Student: The site on this GIY-YIG nuclease family protein from Alphaproteobacteria features a tryptophan flanked by two histidines, with arginines and a run of glycines nearby.

The target sequence is: MTRLGRRLLHDPQTEPVPAWLCRLFQGLHGTWLGRDGTEDMPSCKGAYLLALHLDIPIVTKLRQEERLLSPGWYLYAGSARGGGGIAARVKRHMRSDKPIHWHIDRLTTRFPVVAAFAVPRGSECDLVGGLLETGRYQIAVKGFGSSDCRRCEAHLLRALATDEKSA

The starting minibinder, 88 residues long, is: QSLKEKIRKIFEKVLGGIDEDDFDSVKNRLEEIEDLLEENFDDKELLKKFKKIMNRGEDFIEDPDDMNPDEVKEFFRDIFEIVLKNIQ

In silico complex, binder last:
């Protein structure tokens, strides 16, 4: 994981990221960006992870059904194939004032993205598979972010509420 | 089933995804079209042309903030026609 600037990495007052999340992103061999997207995020195509913390339950609509998301930590895997690449996609996810078009917009318009992680030329389905293999995450809502995807059951994962503080 | 027929069926799912405000489904269907084109053509110049056309669709859905569903659907109909014209 590449930090974007030594000043931002050593400034805990800006918006601290939980230590377990930093360790996760460091282990994924990519580039990460703290809150608000102030560091250089790669503009190439690839995959990314978003980390969100829901402090209240919400009901979200998926297709024709309402689904309940309980409080907790969530990771969303996405891909960026447009001309602005990963940077443009993640920057949009950091905004709350936007129309809802993607499943994840239902979350990012209500909860801030706490951290983002970029994987140039990566695959969102590979990220989901790798996270599930750790045993520390589970599918939050079947079909979320992966409508009609042939490889992934869902792109939104919930961190299991283990008491280990990821020391 | 011909390549054109396969693509038409997928396009109907793209339009349905737009109506349901499900751009995740739209993205997956665009990727399916891209895969079909790569699987059915060997001509590198033609594949570059298809990639340019499909990238416009990817750009559109990834930065859609000021568009309503009808504008989005009309944009995708235009892309679909261009893709079909270049098959043969």

How are its mutants judged?

Tutor: Structures and effects on binding all come from computer modelling, not measurement. Each mutant is built on the best design so far and compared with it.

Student: What happens with E to W at position 31 and P to I at position 64? Binder E31 forms a salt bridge with target R81 but lies near target E124, while P64 rests against target R92 and H101.

Tutor: Predicted binding is stronger, and both mutations are kept. W31 lies against target S79, R81 and E124, and I64 retains the H101 contact. Replacing charge repulsion with a broad ring plausibly helps, though neither mutation is tested alone.

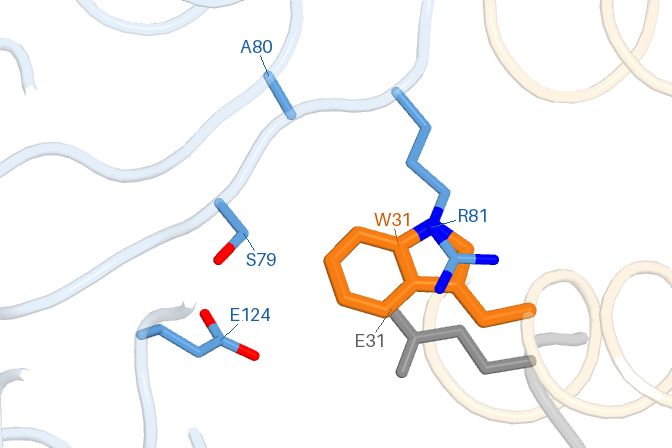
E to W at position 31, with the old side chain gray, the new one orange, and target S79, R81 and E124 blue. In every panel, a dashed line is a polar contact in that particular model; some don't hold up in repeat predictions, and the text doesn't count them.

Student: And K to Q at position 27 with E to Y at position 58? K27 touches target W102 and pairs with E124; E58 leans on target R81.

Tutor: The pair is computed to be favorable and carries forward. Q27 hydrogen-bonds to target S79 and R89 and touches R81 and W102, while Y58 stays against R81. A neutral amide may suit these arginines better than lysine does, and the tyrosine ring may also contribute.

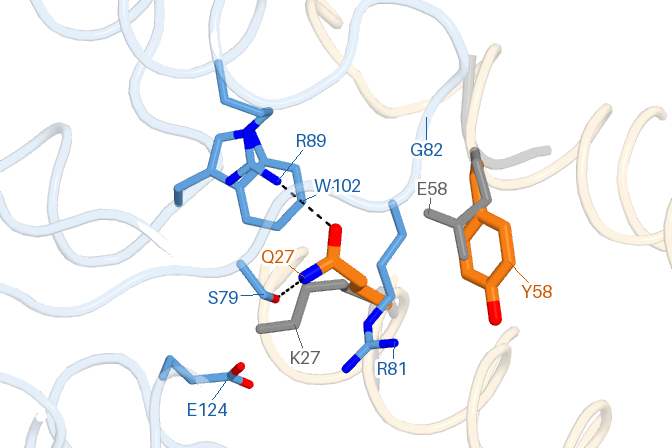
K to Q at position 27 and E to Y at position 58, with target S79, R81, R89 and W102.

Student: What about N to S at position 28 and R to Y at position 29? N28 hydrogen-bonds to the target backbone at S147, and R29 forms a salt bridge with target D148.

Tutor: Predicted binding is much weaker. Both new residues touch target D148, and Y29 hydrogen-bonds to it, but that apparently cannot replace the backbone bond and the charge pair.

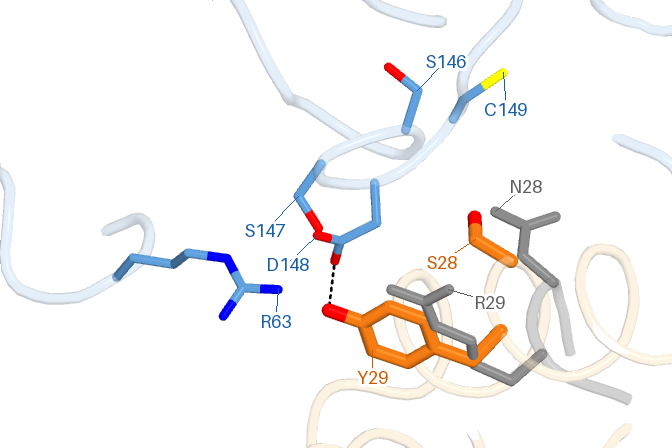
N to S at position 28 and R to Y at position 29, near target S147, D148 and C149.

Student: How about I to V at position 61 and D to E at position 63? I61 contacts target W102, and D63 pairs with target R92 and R95.

Tutor: This is computed to be unfavorable. V61 still reaches W102, but E63 has no lasting partner. The longer acid may place its charge poorly, although the smaller valine could share the blame.

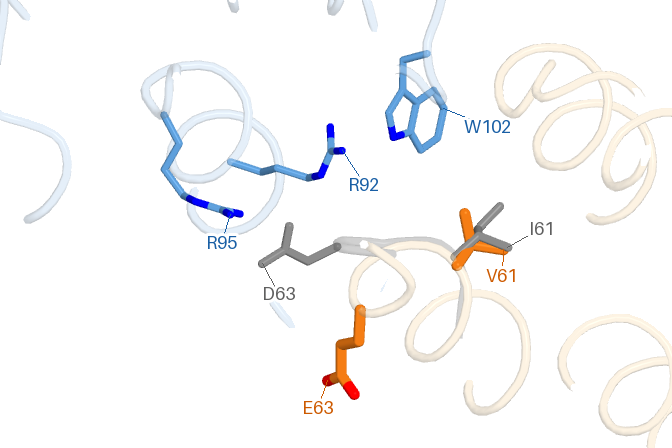
I to V at position 61 and D to E at position 63, with target R92, R95 and W102.

Student: Suppose we take F to R at position 23 and D to F at position 63. D63 has those salt bridges, while F23 sits against target H101 and W102, its backbone hydrogen-bonded to that of H101.

Tutor: Predicted binding is far weaker, and the binder cannot be placed reliably, so its new contacts are unknown. Adding a positive charge and removing an acid probably suits this arginine-rich surface badly.

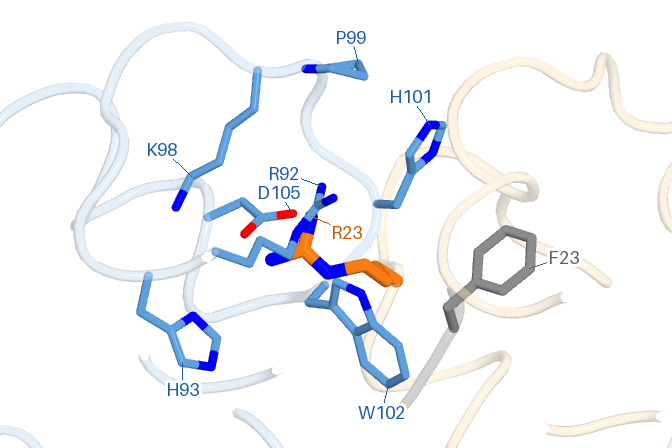
F to R at position 23, overlaid on the earlier design's pose beside target H101 and W102.

Student: What of I to V at position 64 and D to K at position 65? I64 touches target H101 and D65 touches target P99, and their backbones bond to target R92 and H101, respectively.

Tutor: The mutant is computed to be strongly unfavorable. V64 keeps its H101 contact, while K65 only grazes P99. A lysine near target R92 and R95 is the likelier culprit, since like charges repel.

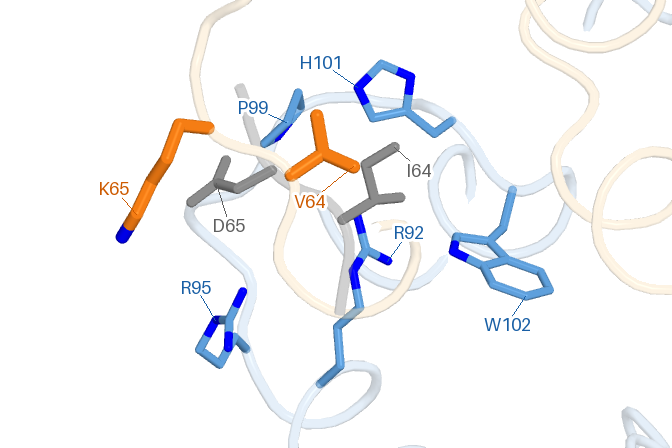
I to V at position 64 and D to K at position 65, among target R92, R95, P99 and H101.

Student: And F to Y at position 23 with I to W at position 64? Both old residues lie against target H101, and F23 also meets W102.

Tutor: Here predicted binding is much weaker. Y23 keeps the old contacts and adds a hydrogen bond to H101, but W64 hardly reaches that histidine, and binder Q27 loses target S79 and R81. The added bulk may shift the binder.

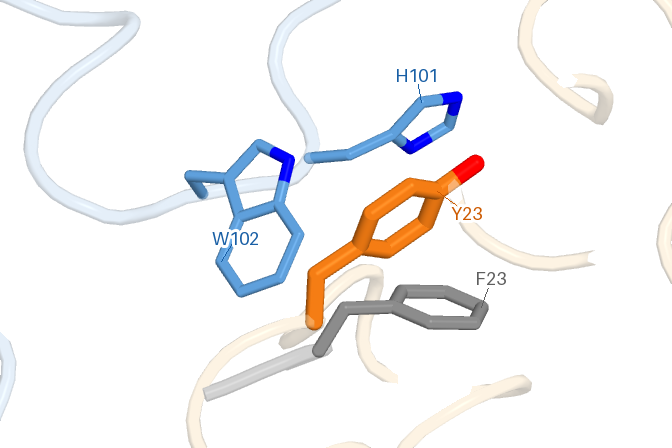
F to Y at position 23, beside target H101 and W102.

Student: What do N to Q at position 55 and I to L at position 61 do? N55 hydrogen-bonds to target K45, and I61 rests on target W102.

Tutor: They give stronger predicted binding, making this the best design so far. Q55 keeps K45 and also bonds to the target backbone at R81, probably thanks to its extra length. L61 only brushes W102, while binder D65 gains salt bridges to target R92 and R95. Either mutation could be responsible.

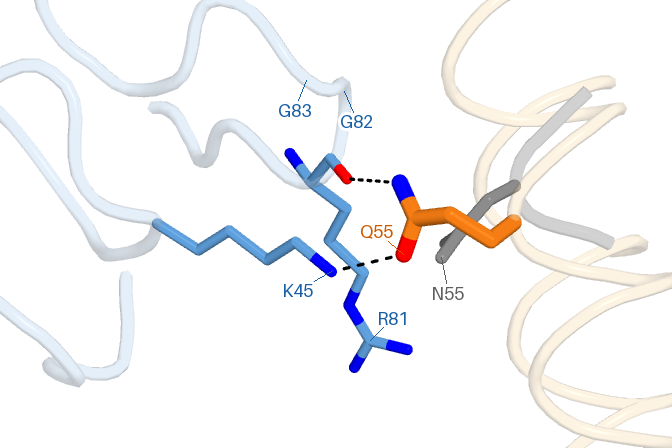
N to Q at position 55, with target K45, R81 and G82.

Student: How do F to L at position 23 and P to M at position 69 fare? F23 has its contacts with target H101 and W102, whereas P69 has no consistent partner.

Tutor: They are computed to be highly unfavorable. L23 keeps the same partners and M69 gains target H101, so the contacts don't explain it. Perhaps a flat ring fits there better than a branched chain, or proline's rigidity matters.

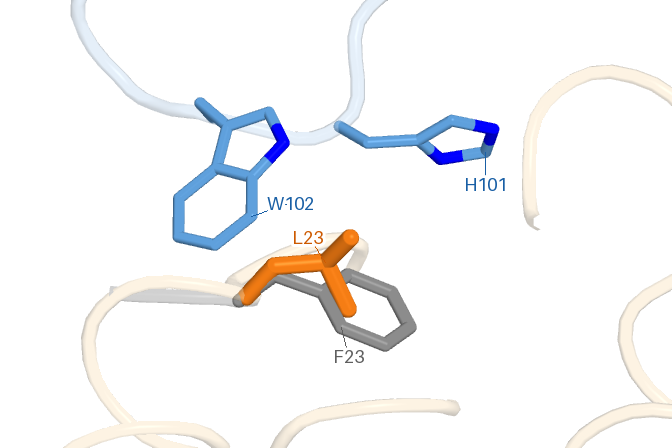
F to L at position 23, next to target H101 and W102.

Student: What about F to H at position 23 with D to Q at position 24? Beside F23 and its two target rings, D24 touches target H103 and G145 and bonds to the H103 backbone.

Tutor: Predicted binding is far weaker, with no trustworthy arrangement to inspect. Histidine may be too polar a substitute, or glutamine too long for the backbone bond.

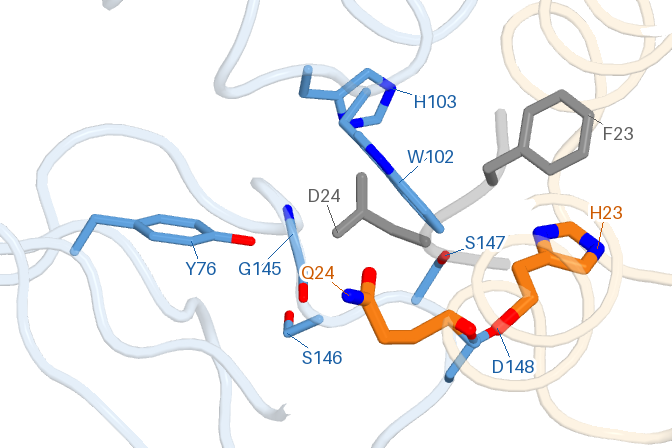
F to H at position 23 and D to Q at position 24, with target W102, H103 and G145.

Student: And E to D at position 62 with F to K at position 75? E62 lies on target G82 and bonds to the backbone of G83 and G84. F75 makes no regular contact.

Tutor: Predicted binding is about the same, and neither mutation is kept. D62 trades the glycines for a salt bridge with target R89, which may compensate. K75 stays out of the interface.

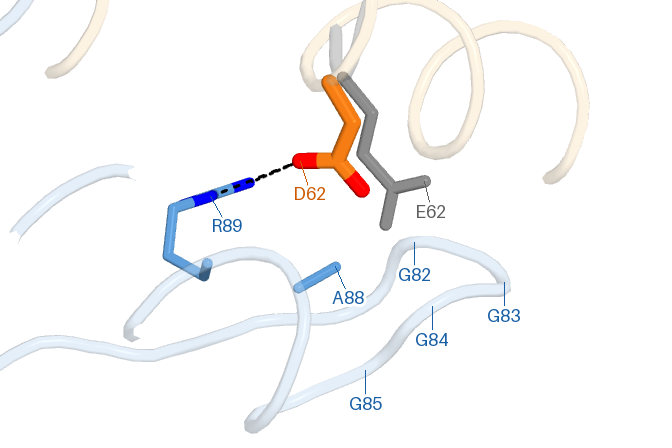
E to D at position 62, near target G82, G83, G84 and R89.

Student: Consider D to Q at position 24 and E to L at position 62. Both acids bond to the target backbone, at H103 and the glycines respectively.

Tutor: That combination is computed to be very unfavorable. Q24 bonds to target Y76 instead, and L62 merely rests on target G83. Losing backbone hydrogen bonds at both spots is a likely cause.

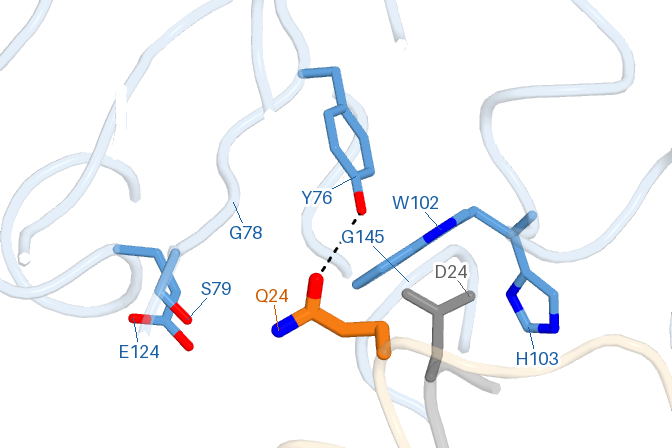
D to Q at position 24, with target Y76, W102, H103 and G145.

Student: What follows from D to A at position 22 and E to D at position 34? D22 pairs with target R63 and hydrogen-bonds to H103 and S147; E34 pairs with target R81.

Tutor: Much weaker predicted binding, and the binder's placement is uncertain. Alanine cannot make those side-chain bonds, and the shorter acid may fall short of R81.

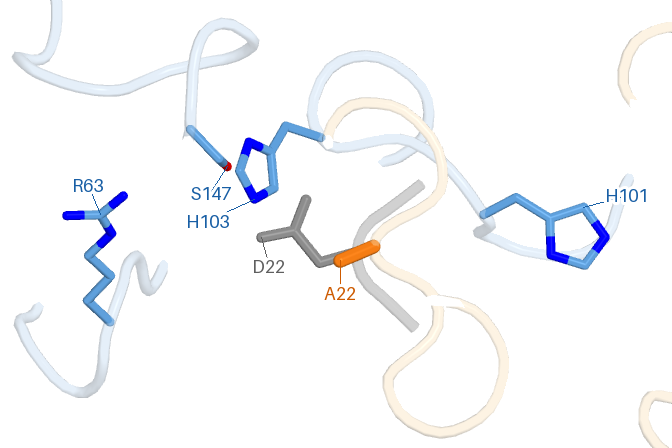
D to A at position 22, among target R63, H103 and S147.

Student: How about D to Q at position 21 and D to T at position 65? D21 hydrogen-bonds to target H101, while D65 pairs with target R92 and R95 and touches P99.

Tutor: Predicted binding is weaker. Q21 finds hydrogen bonds to target I100 and R106, but T65 only skims the target, and binder D22 and D24 lose their bonds to target H103. Those losses and the missing salt bridges probably outweigh the gains.

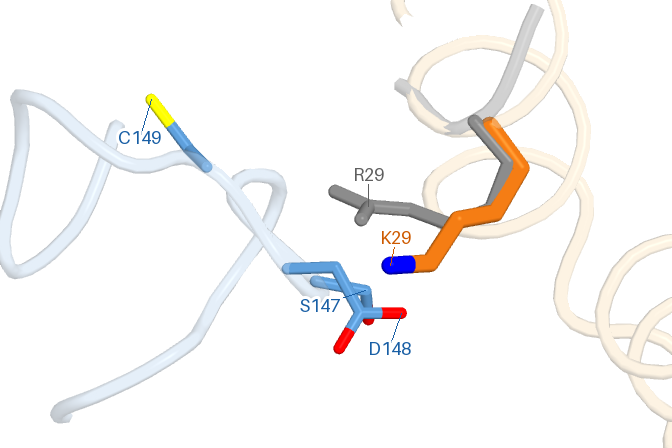
R to K at position 29, near target S147, D148 and C149.

Student: That sets aside a mutant that comes just before it: R to K at position 29 with K to E at position 44. R29 touches target D148 and bonds to its backbone, close to the like-charged R150. K44 has no stable contact.

Tutor: Predicted binding is essentially unchanged, and the pair is not kept. K29 still touches D148 without the backbone bond, suggesting that bond is dispensable, and E44 finds no partner.

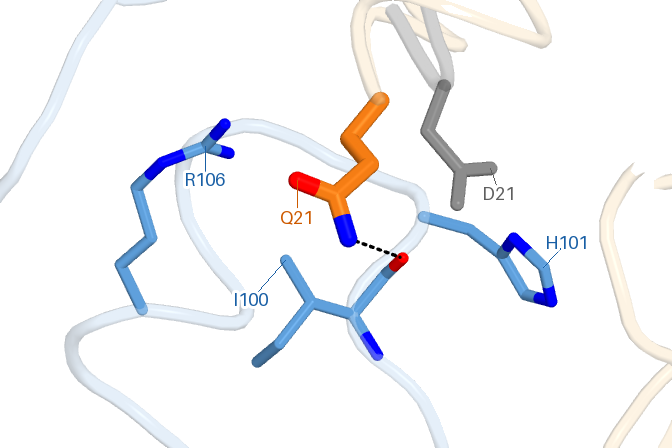
D to Q at position 21, with target I100, H101 and R106.

Student: And R to Q at position 29 with E to K at position 62? R29 sits on target D148, and E62 on the target's glycines.

Tutor: This is computed to be strongly unfavorable, and no dependable structure emerges. Lysine cannot accept hydrogen bonds from the glycine backbone and may repel target R89, though losing the charge at position 29 could matter too.

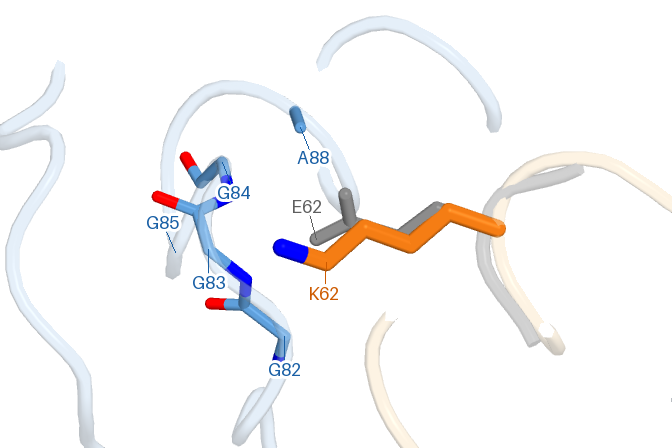
E to K at position 62, overlaid on the earlier design's pose beside target G82, G83 and G84.

Student: Which design is best overall?

Tutor: The one carrying Q27, W31, Q55, Y58, L61 and I64, whose predicted binding is far stronger than the starting design's.

Its sequence is: QSLKEKIRKIFEKVLGGIDEDDFDSVQNRLWEIEDLLEENFDDKELLKKFKKIMQRGYDFLEDIDDMNPDEVKEFFRDIFEIVLKNIQ

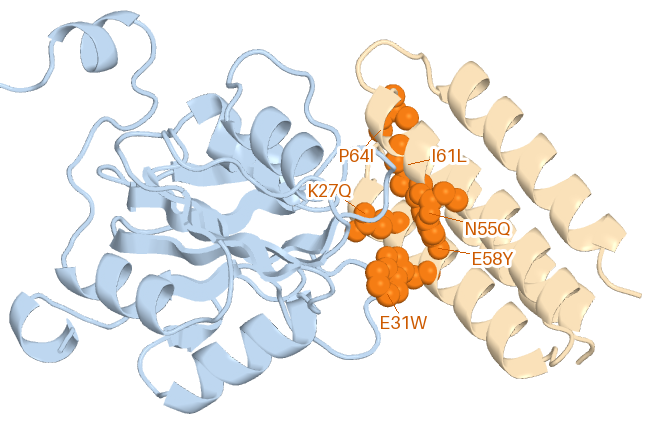
The final complex, with the target pale blue, the binder pale orange and the changed side chains as orange spheres.

Student: So what does this target want from a binder?

Tutor: Mutations come in pairs, so lessons about single positions are inferences. The predictions favor F23 against target H101 and W102, flanked by the short acids D22 and D24 bonding to target H103. They favor aromatic rings at positions 31 and 58 around target R81, and hydrogen-bonding amides at 27, 28 and 55. Acids suit position 62, near the target's glycines and R89, and position 65, near its R92 and R95. Position 29 accepts either R or K beside target D148.

They argue against replacing F23, even with Y or L, crowding position 64 with tryptophan, and turning the interface acids neutral or positive.